# Editing a nanobody against a sulfur carrier protein

A histidine on a short helix stood at the edge of a hydrophobic patch on the target, the molybdopterin synthase sulfur carrier subunit from Bacteroidota. The binder was a nanobody placed against that patch. Every structure and verdict on binding here was computed, and none was measured.

Target sequence: MPTLIIPTPLRKFTDSQGTFSAPADTVKSLLASLAEAHPGLKPHLFEDSGALRSFIRVYVGDEDIHALQGEDTPLDGRDDVSIIPAIAGGVGRSIL

Starting nanobody: QVQLQESGGGLVQAGGSLRLSCAASGRTFSDYAMGWFRQAPGKEREFVTAISSSGDSTNYADSVKGRFTISRDNAKNTAYLQMNSLKPEDTAVYYCAGQVWGYTSDPKYWDYWGQGTQVTVSS

Backbone model:
Amino acid sequence: MPTLIIPTPLRKFTDSQGTFSAPADTVKSLLASLAEAHPGLKPHLFEDSGALRSFIRVYVGDEDIHALQGEDTPLDGRDDVSIIPAIAGGVGRSIL
Amino acid sequence: QVQLQESGGGLVQAGGSLRLSCAASGRTFSDYAMGWFRQAPGKEREFVTAISSSGDSTNYADSVKGRFTISRDNAKNTAYLQMNSLKPEDTAVYYCAGQVWGYTSDPKYWDYWGQGTQVTVSS
């Protein structure tokens, strides 16, 4: 099963767990499974339209999915998926 | 979800002090980092300060360091901005804001906003 690495700020919504694994064929289905398992995450990950919030970047391994097939990017059982906010403005890290 | 309401704005003389409050309604105030932004006429909304959900970590814009202090009381669901040594250039509408992510001072990362309270510093 692919593994999603949960960003530290969101772990308050996942019972303090740092990872989430589920059967999923694509990035889209893995994110949907995460939101179903942890409904408190939905407003922090998705717009009302169902689209990911515009500042969120998704990586499969070291590759941004924008350089792949976007949310349709296929996953296998060894893939690590990361969700992180895009950091603009040059500080390069959290202000808190 | 959280709804935010600022209070404590007004007119104050340069060198004076003012304390803003941001009352949160709804559940889970302690889940959110809180911040203050300000917007002067004709300018972009700018970051002033932020405090982590626990209150253990703070950040200040350079223009307010040493003069402004952010705090929070999670039992009262309220964040505060103590503003000392006020200058005419501090005149703006002050907004409190909340976010889960806590990652940058960029307004687009902040999920919840109050309606704003006017602060006017006269010479």

Numbering runs sequentially along each chain and follows no antibody scheme. The histidine was target H44, and nearby lay target L10, L45, F55, I56 and P85. The nanobody reached them with CDR3, its third binding loop. Each design was made from the best so far, the incumbent, and compared with it.

## 1. D31L

Binder D31, in CDR1, lay against target K12 and hydrogen-bonded to it through its own backbone. With leucine there, the design was predicted to bind worse, and its pose was uncertain. Leucine may have been a poor substitute for a negative charge beside a lysine.

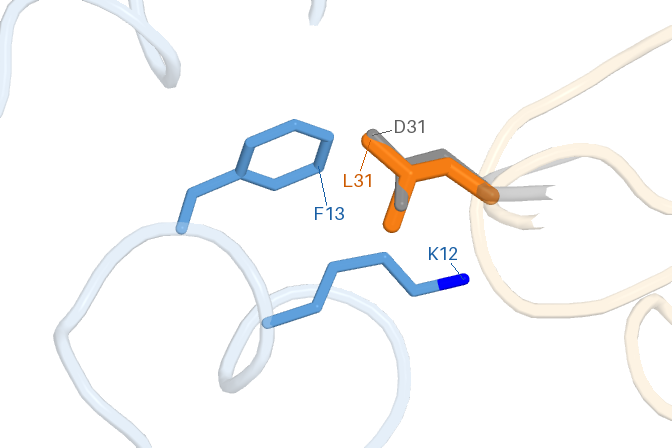
D31L overlaid on the earlier pose near target K12 and F13, with the old side chain gray, the new one orange and target residues blue. In every panel, a dashed line is a polar contact in that particular model; the discussion ignores those that don't recur across predictions.

## 2. S57R and D111Y

Binder S57, in CDR2, grazed target L96, while D111, in CDR3, formed a salt bridge with target R53. The double edit was predicted to bind better and became the incumbent.

R57 rested against L96. Y111 hydrogen-bonded to target H44 and lay against R53 and F55. Elsewhere, binder D31 gained contact with target F13, and binder Y109 lost a hydrogen bond to the backbone of target A86. A ring with a polar tip plausibly suited this mixed surface, although neither edit was tested alone.

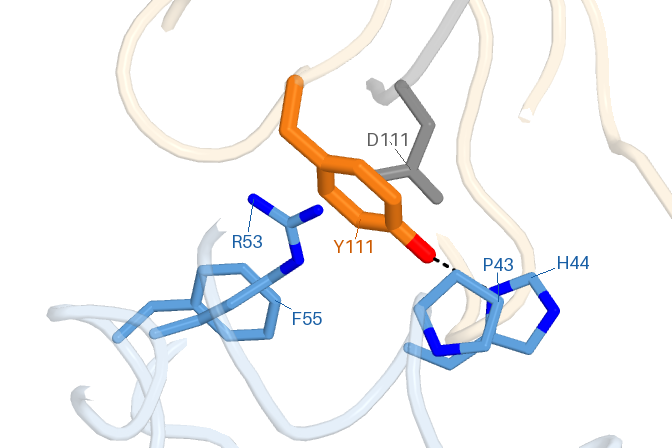
D111Y with target P43, H44, R53 and F55.

## 3. Y112W

Binder Y112, in CDR3, made only glancing contact with target P43. Tryptophan there was expected to give a much weaker binder. No reliable pose emerged, so crowding by the larger ring was only a possible explanation.

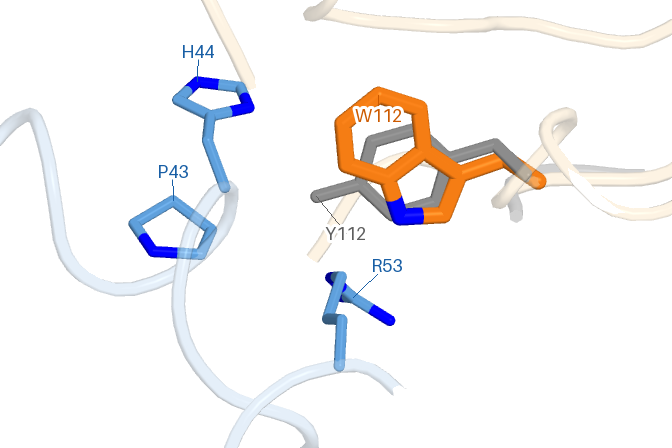
Y112W overlaid on the earlier pose near target P43, H44 and R53.

## 4. R57Q and V100D

Binder R57 leaned on target L96, and V100, in CDR3, on target H44. This pair was predicted to bind far more weakly and could not be placed with confidence. Burying a charge beside the hydrophobic patch may have been costly, but losing the arginine could also have mattered.

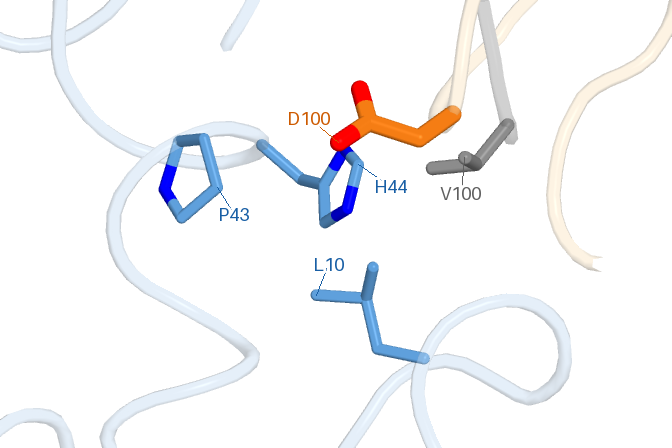
V100D overlaid on the earlier pose near target L10, P43 and H44.

## 5. W101F and Y109F

Binder W101 sat among target P7, L10, L45, F55, I56 and P85 and hydrogen-bonded to the backbone of H44. Binder Y109, also in CDR3, touched target F55 and I87. With phenylalanine at both positions, the design was predicted to bind much worse.

Its pose was unresolved. Phenylalanine is smaller than tryptophan and lacks the ring NH, so it may have underfilled the pocket and forfeited the hydrogen bond. The share due to Y109F was unknown.

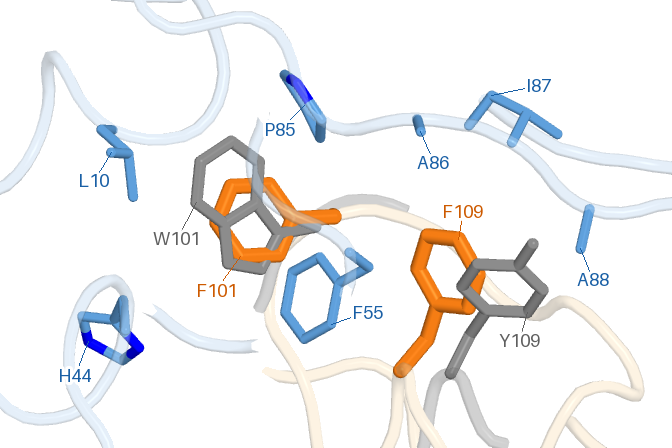
W101F and Y109F with target L10, H44, F55, P85, A86, I87 and A88.

## 6. W101Y and T104Y

Binder W101 occupied the same pocket, and T104, further along CDR3, rested on target I87. Tyrosines at both positions were expected to make a far weaker binder, with no dependable pose. Tyrosine can donate a hydrogen bond, but with a different geometry from tryptophan. Extra bulk at 104 was another possible cause.

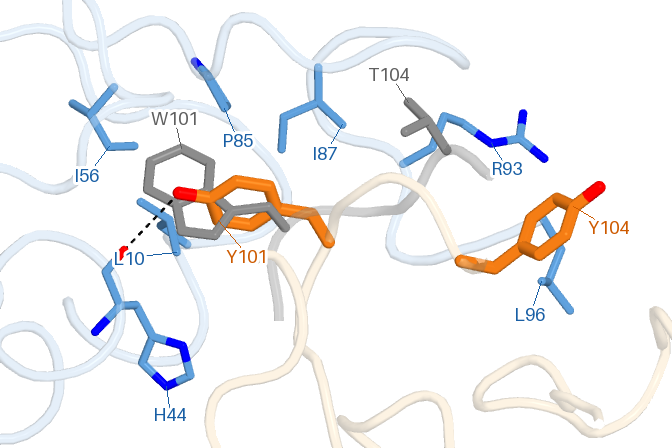
W101Y and T104Y with target L10, H44, I56, P85, I87, R93 and L96.

## 7. S105K

Binder S105, in CDR3, brushed target I95. The lysine design was predicted to bind far worse, and its placement was uncertain. So light a contact did not explain the loss; perhaps the long, charged side chain disturbed the loop.

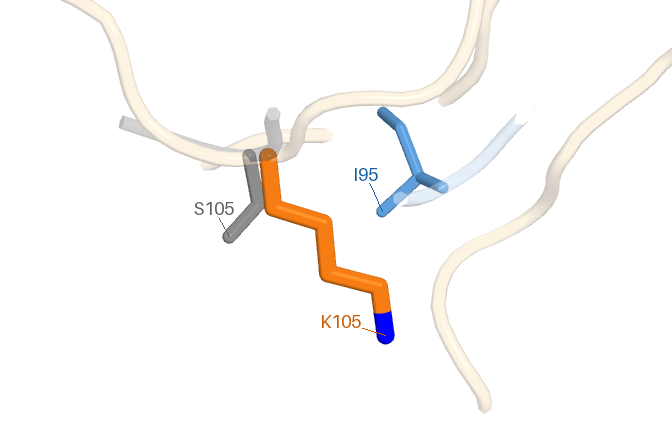
S105K overlaid on the earlier pose near target I95.

## 8. D31G and Y103M

Binder D31 hydrogen-bonded to target K12 and touched F13. Y103, in CDR3, lay along I95 and L96 in the target's tail, with a backbone-to-backbone hydrogen bond to I95. Together the edits were predicted to bind much more weakly.

No trustworthy pose resulted. Glycine removed a charge and may have loosened CDR1, though its effect could not be separated from that of methionine.

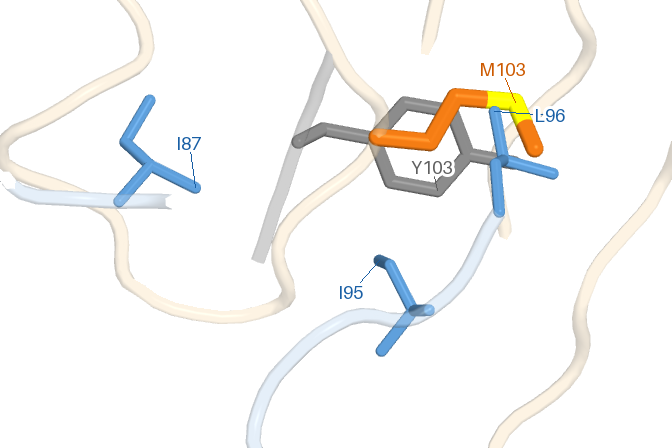
Y103M overlaid on the earlier pose near target I87, I95 and L96.

## 9. V100T

Binder V100 pressed against target H44. Threonine in its place was expected to yield a much weaker binder and left the pose in doubt. Because threonine nearly matches valine in shape, swapping a methyl for a hydroxyl, this single edit suggested that the position needed a nonpolar side chain.

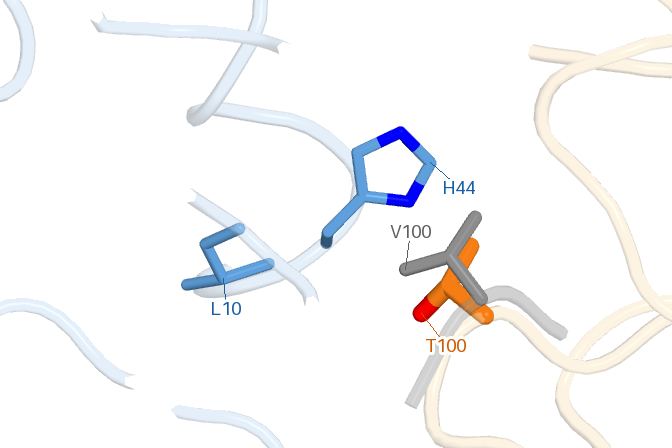
V100T overlaid on the earlier pose near target L10 and H44.

## 10. D31E and T104G

Binder D31 met target K12 and F13, and T104 met target I87. The design was predicted to bind far worse, without a settled pose. Glutamate kept the charge, so either aspartate's shorter reach mattered, or glycine at 104 cost packing and loop rigidity, or both.

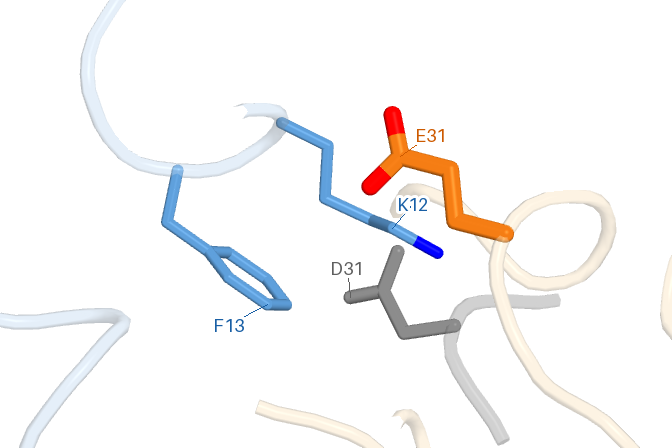
D31E with target K12 and F13.

## 11. Y32M and V100S

Binder Y32, in CDR1, and V100 both contacted target H44. Replacing them gave a design predicted to bind far more weakly, with an unreliable pose. Serine fitted the pattern of polar residues faring badly at 100, but the missing tyrosine ring may have contributed.

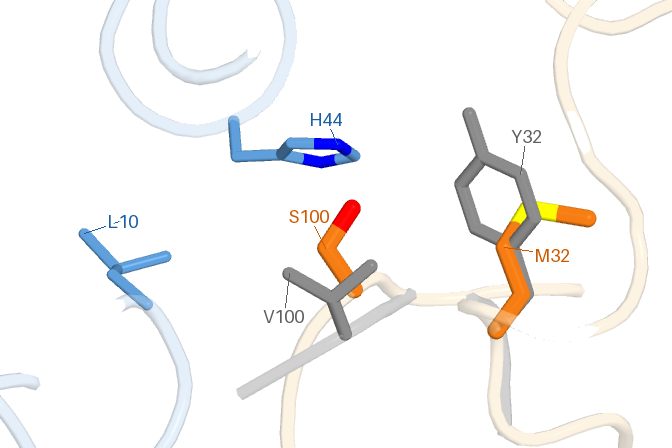
V100S and Y32M overlaid on the earlier pose near target L10 and H44.

## 12. W101M

Binder W101 filled the hydrophobic pocket and bonded to the backbone of target H44. With methionine as the only edit, the design was expected to be a far weaker binder, and no convincing pose was found. Hydrophobicity alone seemed insufficient: like phenylalanine and tyrosine, methionine lacked tryptophan's broad double ring and its NH.

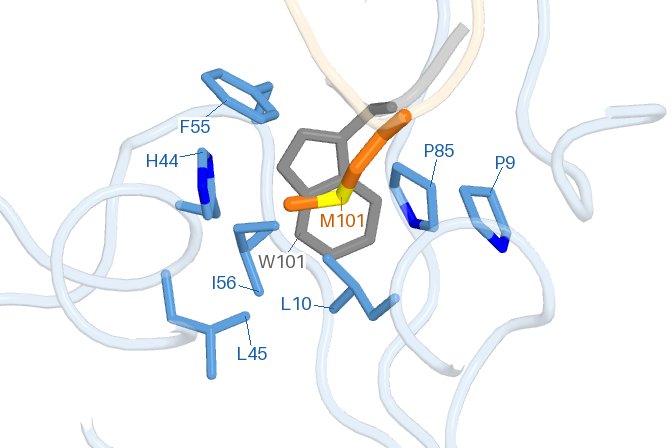
W101M with target P9, L10, H44, L45, F55, I56 and P85.

## 13. G102V

Binder G102, in CDR3, had no consistent contact with the target in the incumbent. The valine design was predicted to bind about as well, and the incumbent stayed.

V102 touched target F55, P85 and I87, and binder W101 gained contact with target P9. There was evidently room for a side chain, but strain from replacing a flexible glycine may have offset the added packing.

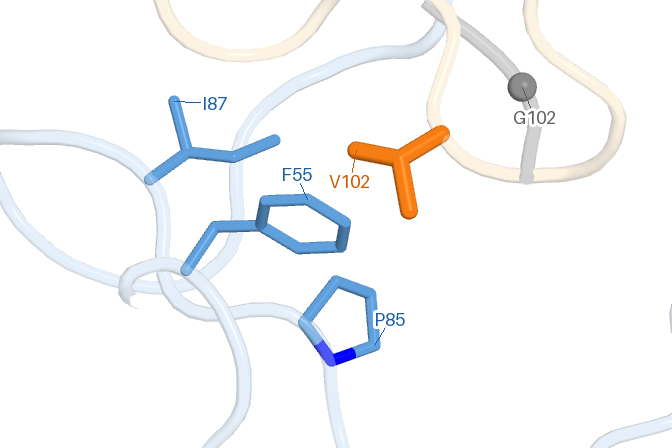
G102V with target F55, P85 and I87.

## 14. A50H

Binder A50, in CDR2, just reached target I95. Histidine left predicted binding essentially unchanged and was not kept. H50 found no lasting partner, and binder F47 and N59 both lost contact with I95. Those contacts with the tail apparently counted for little.

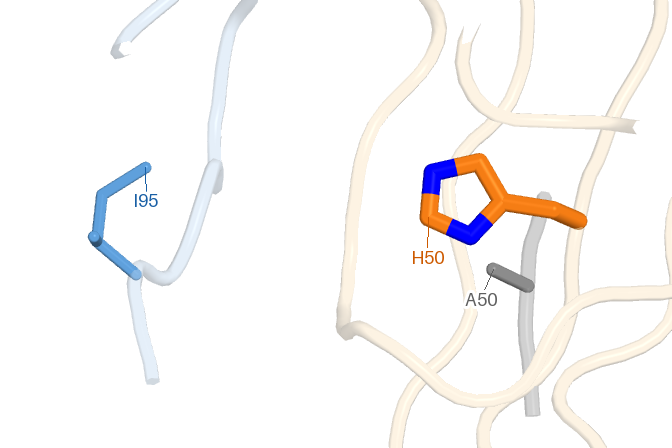
A50H with target I95.

## 15. S52I and Y109V

Binder S52, in CDR2, skimmed target L96, while Y109 lay against target F55 and I87. This design was predicted to bind much worse and had no well-defined pose. Both new side chains branch close to the backbone and might have distorted their loops, but neither could be singled out.

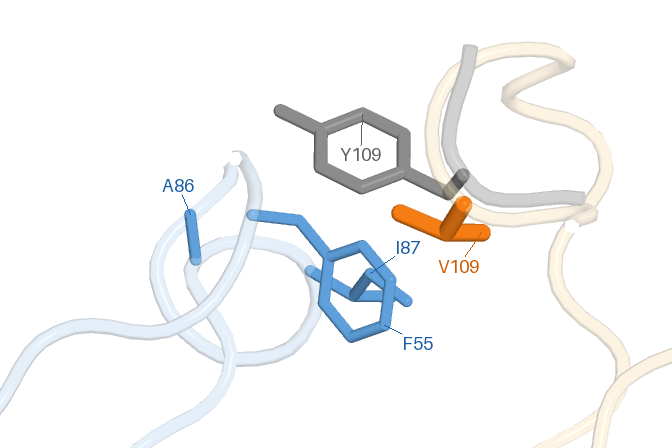
Y109V overlaid on the earlier pose near target F55, A86 and I87.

## 16. N59R

Binder N59, at the end of CDR2, rested against target I95. Arginine there was expected to produce a far weaker binder, and the pose was indeterminate. Since design 14 had shed that contact harmlessly, the added bulk or positive charge seemed the likelier cause.

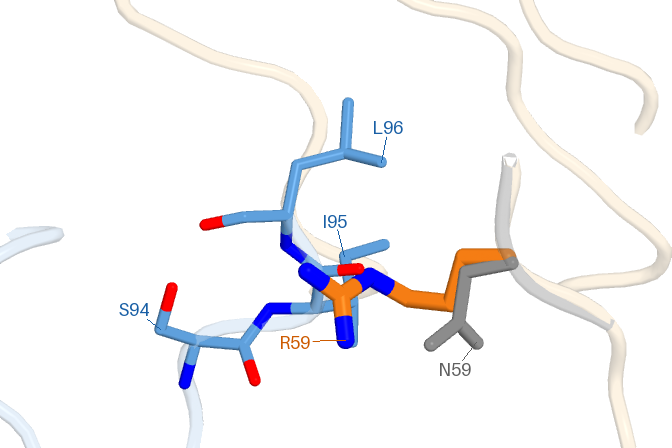
N59R overlaid on the earlier pose near target S94, I95 and L96.

## 17. S52A

Binder S52 had only a faint contact with target L96. With alanine alone substituted, the design was predicted to bind more tightly and became the incumbent.

A52 made no persistent target contact, while binder Y109 regained its hydrogen bond to the backbone of target A86. The benefit was probably indirect, perhaps a shift in how the loops settled.

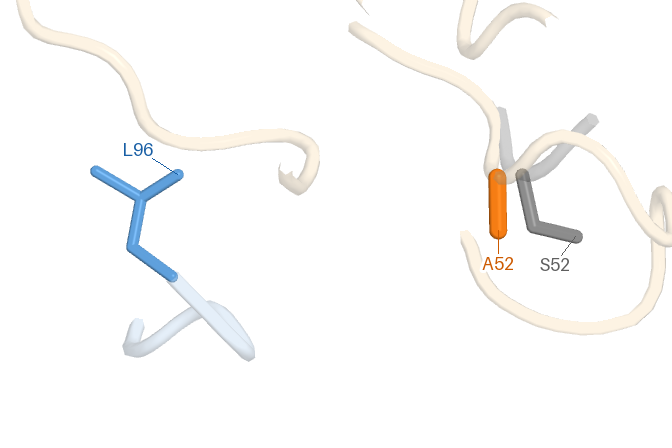
S52A with target L96.

## 18. Y109A

Binder Y109 now touched target F55 and A86 and held that backbone hydrogen bond. The alanine design was expected to be a stronger binder, and it took over as incumbent.

A109 contacted target I87. Binder D106 also gained contact with I87, along with a hydrogen bond to the backbone of target A88. Removing the ring may have let CDR3 settle closer to this target loop. Phenylalanine and valine at 109 had been tried only alongside other edits, so their own effects remained unknown.

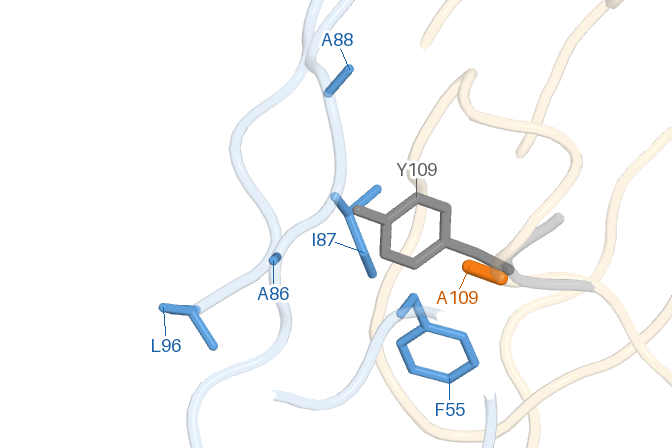
Y109A with target F55, A86, I87, A88 and L96.

## 19. S53D and Y103V

Binder S53, in CDR2, lightly touched target K12, and Y103 by now lay against target G92. The pair was predicted to bind better and was carried forward.

D53 formed a salt bridge with K12, whereas V103 only grazed G92. The new charge pair offered a plausible reason for the gain, but no design separated the edits.

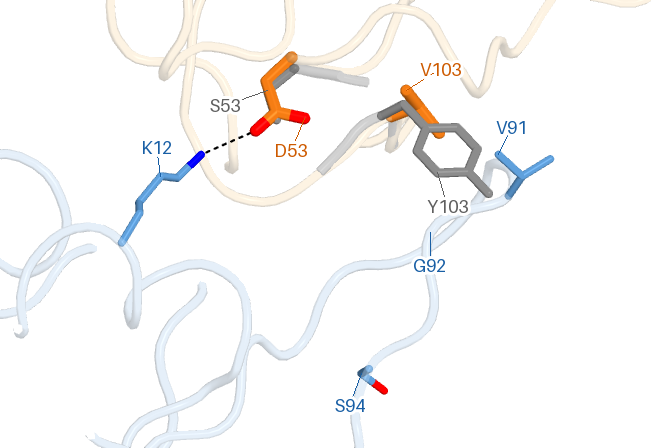
Y103V and S53D with target K12, V91, G92 and S94.

## The best design

Design 19 was the best overall, carrying S52A, S53D, S57R, Y103V, Y109A and D111Y. It was predicted to bind far better than the starting nanobody, with a confidently modelled interface.

Final nanobody: QVQLQESGGGLVQAGGSLRLSCAASGRTFSDYAMGWFRQAPGKEREFVTAIADSGDRTNYADSVKGRFTISRDNAKNTAYLQMNSLKPEDTAVYYCAGQVWGVTSDPKAWYYWGQGTQVTVSS

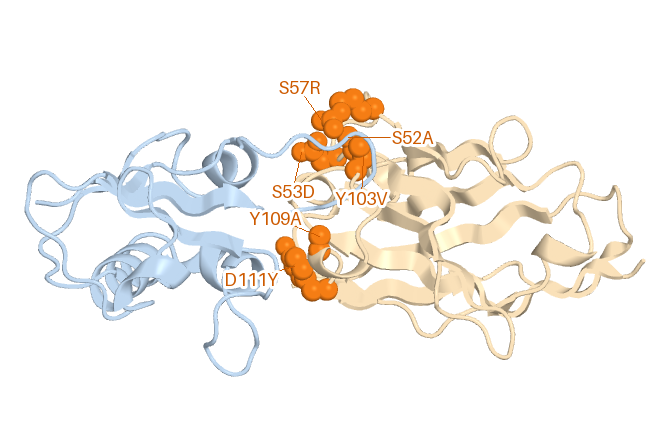
The whole final complex, with the target pale blue, the binder pale orange and side chains that differ from the start as orange spheres.

## What the target wanted

The predictions favored tryptophan at binder 101, filling the pocket of target P7, P9, L10, L45, F55, I56 and P85 and bonding to the H44 backbone. Beside it they favored nonpolar V100 against target F13 and H44. Aromatic binder residues Y32 and Y111 also met H44, with Y111 extending to target R53 and F55.

At target K12, the favored design offered aspartates at binder 31 and 53. Along target I87 and A88, it combined a small alanine at binder 109 with T104 and D106, which bonded to the target backbone. Alanine was also preferred to serine at binder 52.

The predictions argued against replacing binder W101 or D31, putting a polar residue at 100, enlarging Y112 to tryptophan, or adding long positive side chains at 59 or 105. Extra contacts alone, as at binder 102, did not ensure better predicted binding.